# Reading an antibody interface on an SCP2 domain

A leucine on one helix of the target touches both chains of the starting antibody Fv. The target is an SCP2 domain-containing protein from Gammaproteobacteria.

Target sequence: MQDARELLTRLPLCFKPDAAGDLSMTAQYLTQHPVYITIENGHCSAHEGLARAPDVTFRIRDDHLIKLMTGRMRGITAFLTGRLKVEGNYRLAQKLQQVFDTSRLR

Starting design: VH: QVQLVQSGAEVKKPGASVKVSCKASGYTISTSAVNWMRQAPGQGLEWMGWIIQGFGLTTYADKFQGRVTFTLDTSISTAYMELSRLRSDDTAVYYCARFQSASKYSDELEAIWGQGTLVTVSS VL: DVVMTQSPLSLPVTLGQPASISCRSSQSLVYSNLEPDVHWYLQKPGQSPQLLIYLNSNRASGVPDRFSGSGSGTDFTLKISRVEAEDVGVYYCMQLFDGLYTFGQGTKLEIK

Predicted starting complex, target first:
């Protein structure tokens, strides 16, 4: 059984430093058990709980997040249908999609 | 209970512009895109683009790029489509629609369509 | 860029018989575990389109179970197991690819 918190905490394992360049940001996932991701200087880490000042916040149900992270649903589909709500800097949200290879998540 | 109610039919001359409104009524969570489509008499459905609340993000189908503008007035839950430099082949019924989650508690998707607005372009 | 091609464009059917409508995408809509963003609508005469099937195979609320959708890759199919009089109208497939929606040309279903 897949767990949204576990998938989010494993997301740094999918990080592509070469694609990130100088990207610096904090992305907060408001799932049942929140997780935030920090990216800075080619490094990515995940933290349980709420970020102090996230650049972008994603509101999404756990089951939809699991589909998104395991490649069963595209981010654009979730966004246009309202399954994924994006608050804050949407351009950073779009960039975030480019810096992970989630094929490594099971 | 959510409905999309569009403005009434319009008759325009070539070269003019038309602005169609699409008002959401009832309870709505305004996080999905508003899509615009048209259907010429006896023809199929044609997607024109979408606009999404909160970011001013728009996407226009290539055919309409440069002639169509979508706007939102979130204070009155109303989307607008403006098509300029009208030609006789722009005569069509114009629809707004939302393709969205049926509720935050289910996986079901729904489609909510406006009733359509006939725009006739003739000399 | 994506073109959705429906066949047939005209479908006369005898009441109570099955019907099948095909929709082919010019580009593949499916990766290994991705749900296809293909949807089916019925437009009855004088009405706005109504959703029948979302995400390839899921029936929308209130849609009878005689309607089913399937497909993968570039080929998608809507089936009606037994056609009823209220099924008359024009059927459209619609897909989402790279943030763009595209409709097929429509299939007019008529009772013989």
């Amino acid at each position: 059984m897949q767990d949204a918190r576990e998938l989010l905490t494993r997301l740094p394992l999918c990080f592509k430093p070469d694609a990130a360049g100088d990207l610096s940001m904090t992305a907060q996932y408001l799932t049942q058990h929140p997780v935030y991701i920090t990216i800075e200087n080619g490094h990515c880490s995940a933290h349980e709980g709420l970020a102090r000042a996230p650049d972008v916040t994603f509101r999404i149900r756990d089951d939809h997040l699991i589909k998104l992270m395991t490649g069963r649903m595209r981010g654009i589909t979730a966004f246009l249908t309202g399954r994924l709500k994006v608050e804050g800097n949407y351009r950073l949200a779009q960039k975030l999609q480019q810096v992970f290879d989630t094929s490594r998540l099971r | 209970q959510v409905q999309l109610v569009q403005s009434g039919a319009e008759v325009k001359k070539p070269g003019a512009s038309v602005k169609v409104s699409c008002k959401a009524s009832g309870y709505t969570i305004s996080t999905s895109a508003v899509n615009w489509m048209r259907q010429a008499p006896g023809q199929g459905l044609e997607w024109m683009g979408w606009i999404i609340q909160g970011f001013g993000l728009t996407t226009y189908a290539d055919k309409f790029q440069g002639r169509v503008t979508f706007t939102l007035d979130t204070s009155i839950s109303t989307a607008y489509m403006e098509l300029s430099r009208l030609r006789s082949d722009d005569t069509a019924v114009y629809y707004c629609a939302r393709f969205q989650s049926a509720s935050k508690y289910s996986d079901e998707l729904e489609a909510i369509w406006g009733q359509g607005t006939l725009v006739t372009v003739s000399s | 860029d994506v073109v959705m091609t429906q066949s047939p464009l005209s479908l006369p059917v005898t009441l109570g018989q099955p019907a099948s409508i095909s929709c082919r995408s010019s580009q593949s809509l499916v990766y290994s575990n991705l749900e296809p963003d293909v949807h089916w609508y019925l437009q009855k005469p004088g009405q706005s389109p109504q959703l029948l099937i979302y995400l390839n195979s899921n029936r929308a609320s209130g849609v009878p179970d005689r309607f089913s959708g399937s497909g993968s890759g570039t080929d998608f199919t809507l089936k009606i197991s037994r056609v009823e009089a209220e099924d008359v109208g024009v059927y459209y497939c619609m897909q989402l690819f790279d943030g763009l929606y595209t409709f097929g040309q429509g299939t007019k279903l008529e009772i013989k």

Nothing here is measured in a lab: the structures are predicted, and each effect is judged from the computed interface. H: and L: mark the antibody's heavy and light chains, and target residues have no prefix. Numbering runs sequentially along each chain. The baseline is the best design so far.

## The light chain at the central helix

Q: Is L:L96Y a gain-of-affinity mutation?

A: No, predicted affinity falls sharply. L:Leu96 in CDR-L3 rests against Thr77 and Leu80. Tyrosine may be too bulky here, but the variant cannot be placed reliably, so its contacts are unknown.

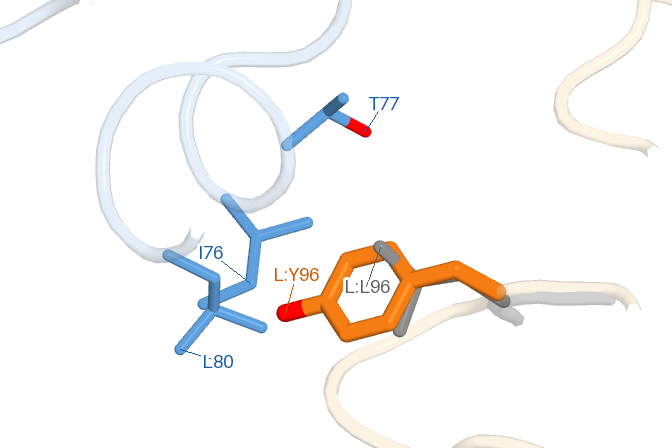
L:L96Y laid onto the baseline pose near Ile76, Thr77 and Leu80, with the old side chain gray, the new one orange and target residues blue. The close-ups each come from a single predicted structure, whose polar contacts are dashed; the discussion ignores those that don't recur across predictions.

## Around CDR-H2 and CDR-H3

Q: Rank H:F55L plus H:S106D against the baseline: which binds more strongly?

A: The baseline is predicted to. H:Phe55 lies against Phe79, Val86 and Tyr90, whereas leucine keeps only Tyr90. H:Asp106 retains the serine's backbone hydrogen bond to Arg61. Lost aromatic packing is a plausible cause, though neither mutation is isolated.

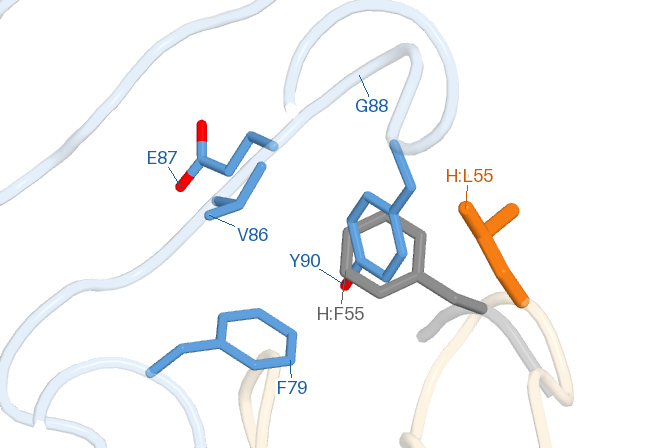
H:F55L with Phe79, Val86 and Tyr90.

Q: Would you expect H:S101Y to loosen the antibody's hold?

A: No, the modelled hold is about the same, and the baseline stays. Tyrosine trades a backbone hydrogen bond with Thr81 for packing against Thr81 and Arg83. The pose shifts, and H:Asp107 loses its salt bridge to Arg61 but gains one to Arg83, so the changes may cancel.

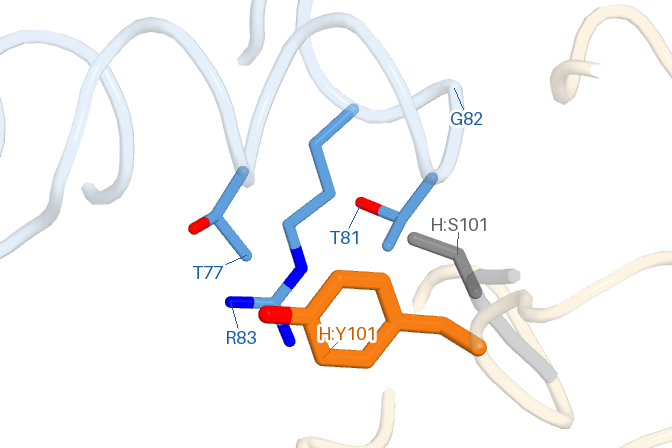
H:S101Y with Thr77, Thr81 and Arg83.

Q: Does H:D107Y plus L:G99S leave affinity intact?

A: No, predicted affinity actually increases, and both mutations enter the baseline. H:Asp107 forms salt bridges with Arg61 and Lys67 but sits near the negative Asp63. Tyrosine instead nestles among Arg59, Ile60, Arg61, Arg83 and Lys85, hydrogen bonding to the Ile60 backbone. An aromatic ring can lie along the long side chains of arginine and lysine, which may explain the fit. L:Ser99 also meets Ile76 more fully than glycine does, so either mutation could contribute.

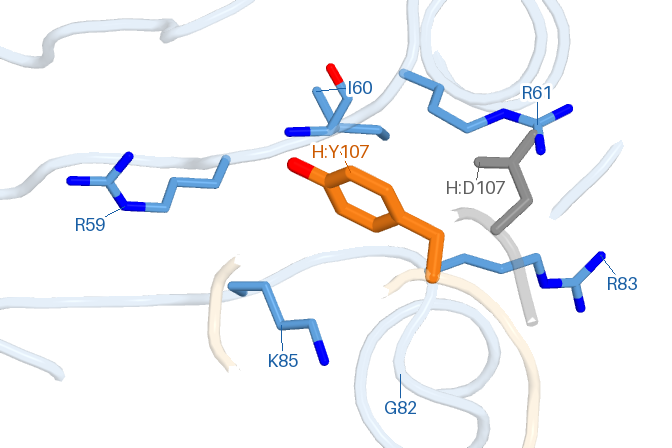
H:D107Y with Arg59, Ile60, Arg61, Arg83 and Lys85, the old binder laid onto the new pose.

Q: How would H:S106T plus H:Y107D change engagement with the target?

A: It weakens predicted engagement. Aspartate recovers its salt bridges but gives up the ring's packing. H:Thr106 lacks the serine's backbone hydrogen bond to Lys85, and the pose shifts. Charge pairing seems a poor substitute for tyrosine, although threonine may share the blame.

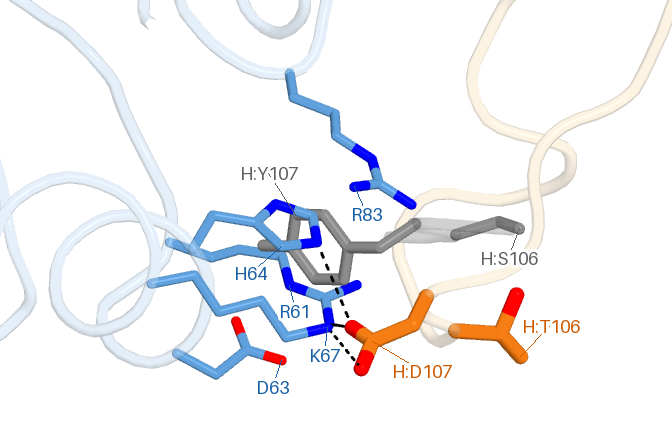
H:Y107D and H:S106T with Arg61, Asp63, His64 and Lys67, the old binder laid onto the new pose.

## Across the binding loops

Q: Does H:T31V weaken or strengthen binding?

A: Neither; computed binding is steady, and threonine stays. H:Thr31 in CDR-H1 only grazes Phe79 and Tyr90. Valine leans on Tyr90 and hydrogen bonds to it through the backbone, while H:Lys104 gains a salt bridge to Glu87. Added contacts need not improve a design.

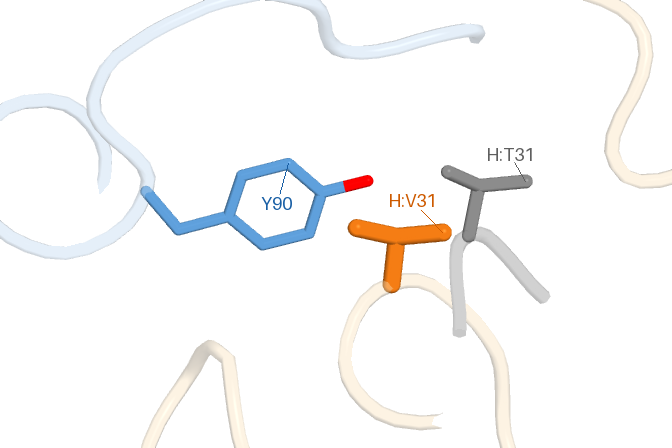
H:T31V with Tyr90.

Q: Is the combination of H:W50M, H:Y105Q and L:L55D a gain in affinity?

A: No, predicted affinity drops steeply. In the baseline, H:Trp50 covers Leu80, L:Leu55 lies against Arg83, and H:Tyr105 brushes Arg59. Losing nonpolar surface may hurt, but the variant has no dependable pose and the effects cannot be separated.

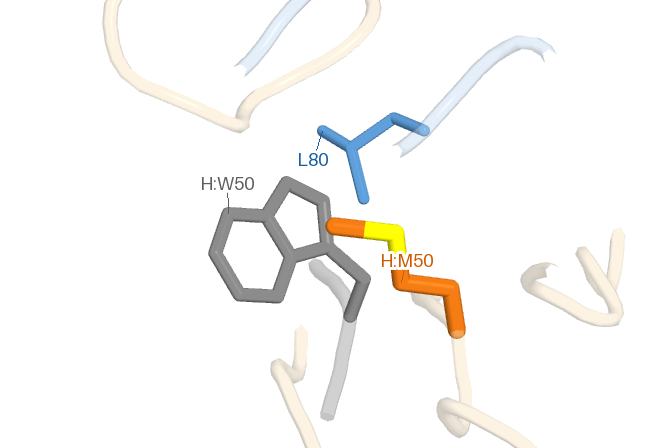
H:W50M with Leu80.

Q: Rank H:F55L, H:Y107N and H:E108D together against the baseline: which binds more strongly?

A: The baseline, by a wide predicted margin. H:Leu55 keeps the phenylalanine's contacts with Phe79, Tyr90 and Gln94, and neither H:Glu108 nor H:Asp108 has a lasting target contact. H:Asn107, however, loses the tyrosine's packing and its bond to Ile60, making it the likeliest cause.

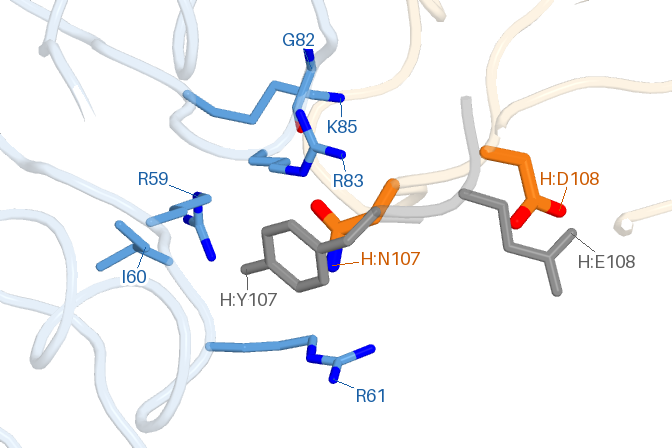
H:Y107N and H:E108D with Ile60, Arg61, Arg83 and Lys85.

Q: Would you expect L:N33Q to loosen the hold?

A: No, the predicted hold is essentially unchanged, and asparagine stays. L:Asn33 in CDR-L1 only skims Thr70, Gly71 and Arg72, so little seems lost when glutamine makes no steady contact.

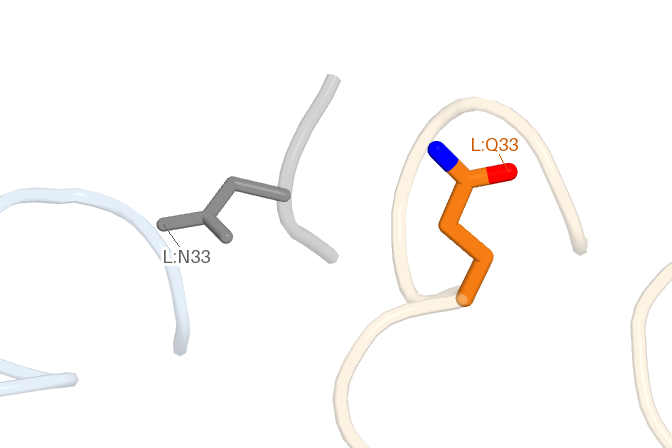
L:N33Q, the old binder laid onto the new pose, with no target residue close enough to draw.

Q: Does H:T31V plus H:Y107N leave affinity intact?

A: No, computed affinity drops greatly. H:Val31 gains packing against Phe79, Val86 and Tyr90, but H:Asn107 keeps just a glancing contact with Lys85. Because H:T31V alone is neutral on this baseline, the result points to the missing tyrosine. Asparagine is probably too short to span the same surface.

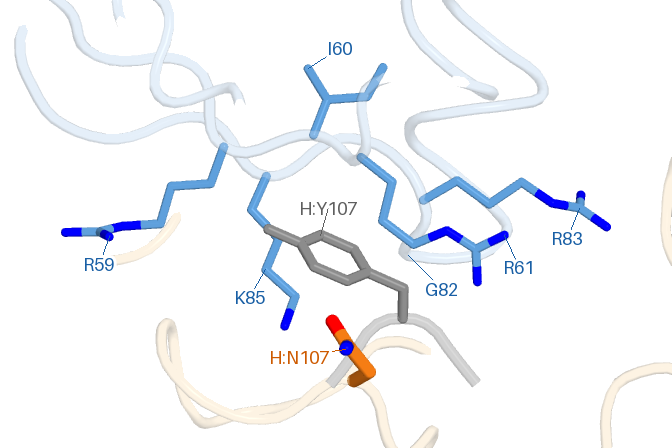
H:Y107N with Ile60, Arg61, Arg83 and Lys85.

## CDR-H2 and the target surface around Tyr90

Q: How would H:L57Q change engagement?

A: It greatly weakens modelled engagement. H:Leu57 has only faint contact with Ile76 and Gln94, and glutamine keeps the latter. These contacts do not explain so large a loss.

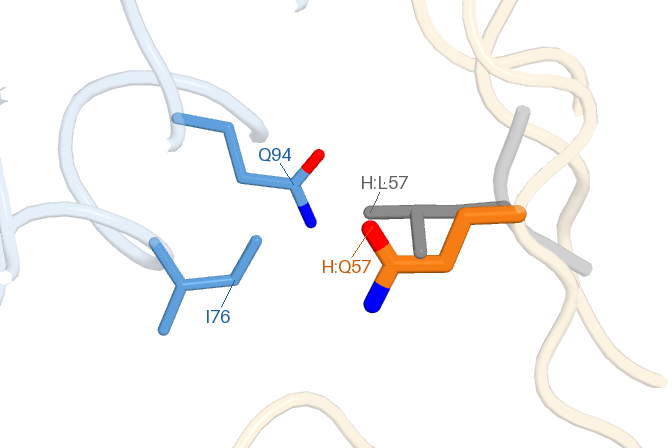
H:L57Q with Ile76 and Gln94.

Q: Does H:G54K weaken or strengthen binding?

A: It strengthens predicted binding and joins the baseline. Glycine hardly reaches Tyr90, while lysine settles against it, plausibly using the hydrocarbon part of its side chain. H:Lys104 also gains a salt bridge to Glu87, but that bridge appears with the neutral H:T31V too, so the Tyr90 packing is the likelier reason.

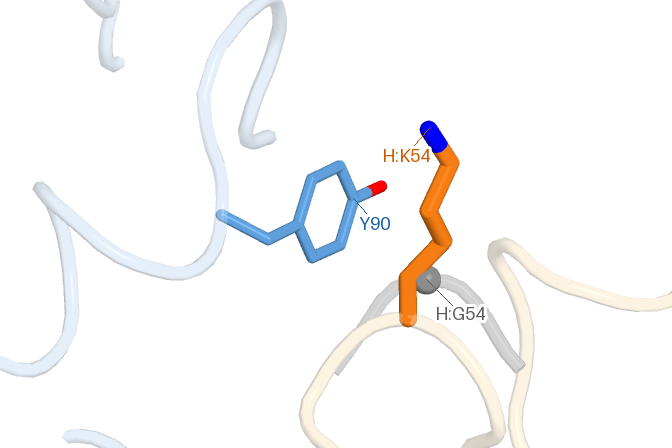
H:G54K with Tyr90.

Q: Is the combination of H:T31W, H:F55S and H:F99I a gain in affinity?

A: No, expected affinity is much lower. H:Ser55 loses the ring's contacts with Phe79, Tyr90 and Gln94. H:Trp31 meets Lys85 and Glu87 instead of Tyr90, and H:Ile99 brushes Leu80 and Thr81, where phenylalanine has no steady contact. The pose shifts and H:Lys54 leaves Tyr90 as well. Uncovering this aromatic patch may explain the loss, but no single mutation can be blamed.

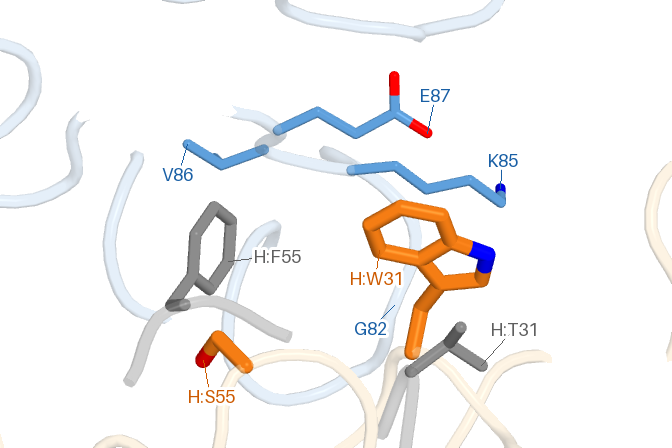
H:T31W and H:F55S with Lys85, Val86 and Glu87, the old binder laid onto the new pose.

## The loops around the contact surface

Q: Rank H:E108D, L:Y31N and L:F97Y together against the baseline: which binds more strongly?

A: The variant appears stronger in the prediction and becomes the baseline. None of these positions touches the target steadily, before or after. Elsewhere, L:Glu35 gains a backbone hydrogen bond with Arg72, and H:Lys104 stops packing against Glu87. The loops may settle differently, but direct contacts do not explain the gain, and no mutation is isolated.

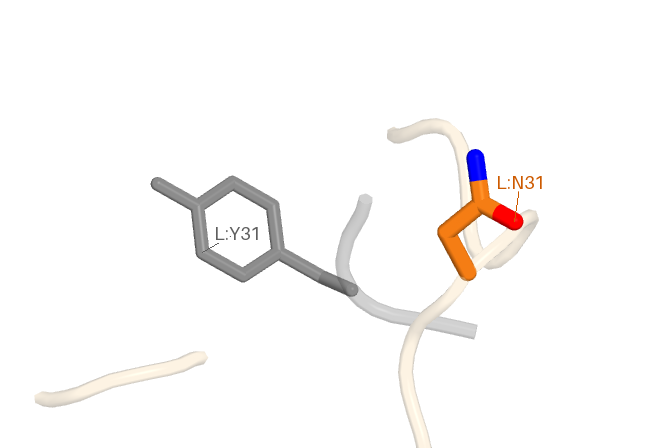
L:Y31N, the old binder laid onto the new pose, with no target residue close enough to draw.

## The whole interface

This last variant is the best overall and is predicted to bind far better than the start. It carries H:G54K, H:D107Y, H:E108D, L:Y31N, L:F97Y and L:G99S.

Final design: VH: QVQLVQSGAEVKKPGASVKVSCKASGYTISTSAVNWMRQAPGQGLEWMGWIIQKFGLTTYADKFQGRVTFTLDTSISTAYMELSRLRSDDTAVYYCARFQSASKYSYDLEAIWGQGTLVTVSS VL: DVVMTQSPLSLPVTLGQPASISCRSSQSLVNSNLEPDVHWYLQKPGQSPQLLIYLNSNRASGVPDRFSGSGSGTDFTLKISRVEAEDVGVYYCMQLYDSLYTFGQGTKLEIK

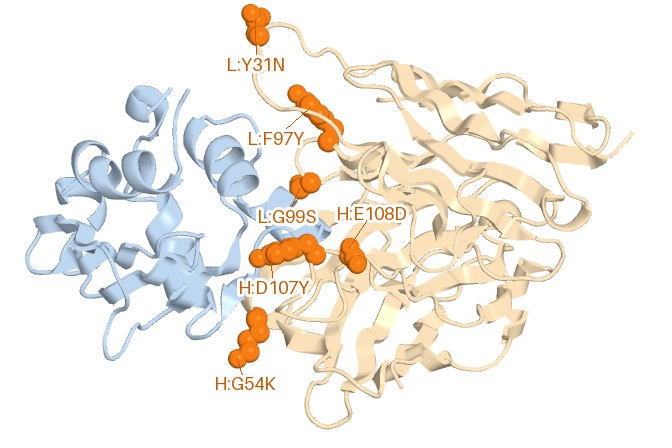
The final complex, with the target pale blue, the binder pale orange and side chains that differ from the start as orange spheres.

The predictions favor an aromatic ring with a hydrogen-bonding tip, H:Tyr107, against Ile60 and the basic Arg61, Arg83 and Lys85. Around Phe79 and Tyr90, they favor side chains large enough to pack: H:Lys54 and probably H:Phe55.

The best model also keeps nonpolar H:Trp50 and L:Leu96 on Leu80, and L:Leu55 on Thr81 and Arg83. Acidic light-chain residues supply salt bridges, though no variant tests them: L:Glu35 to Lys67 and Arg72, L:Asp37 to Arg83, and L:Asp98 to Arg74.

The predictions argue against exchanging H:Tyr107 for a short polar or acidic residue, enlarging L:Leu96 to tyrosine, or replacing H:Leu57 with glutamine. Shrinking H:Phe55 also looks risky, although that evidence comes only from combined mutations.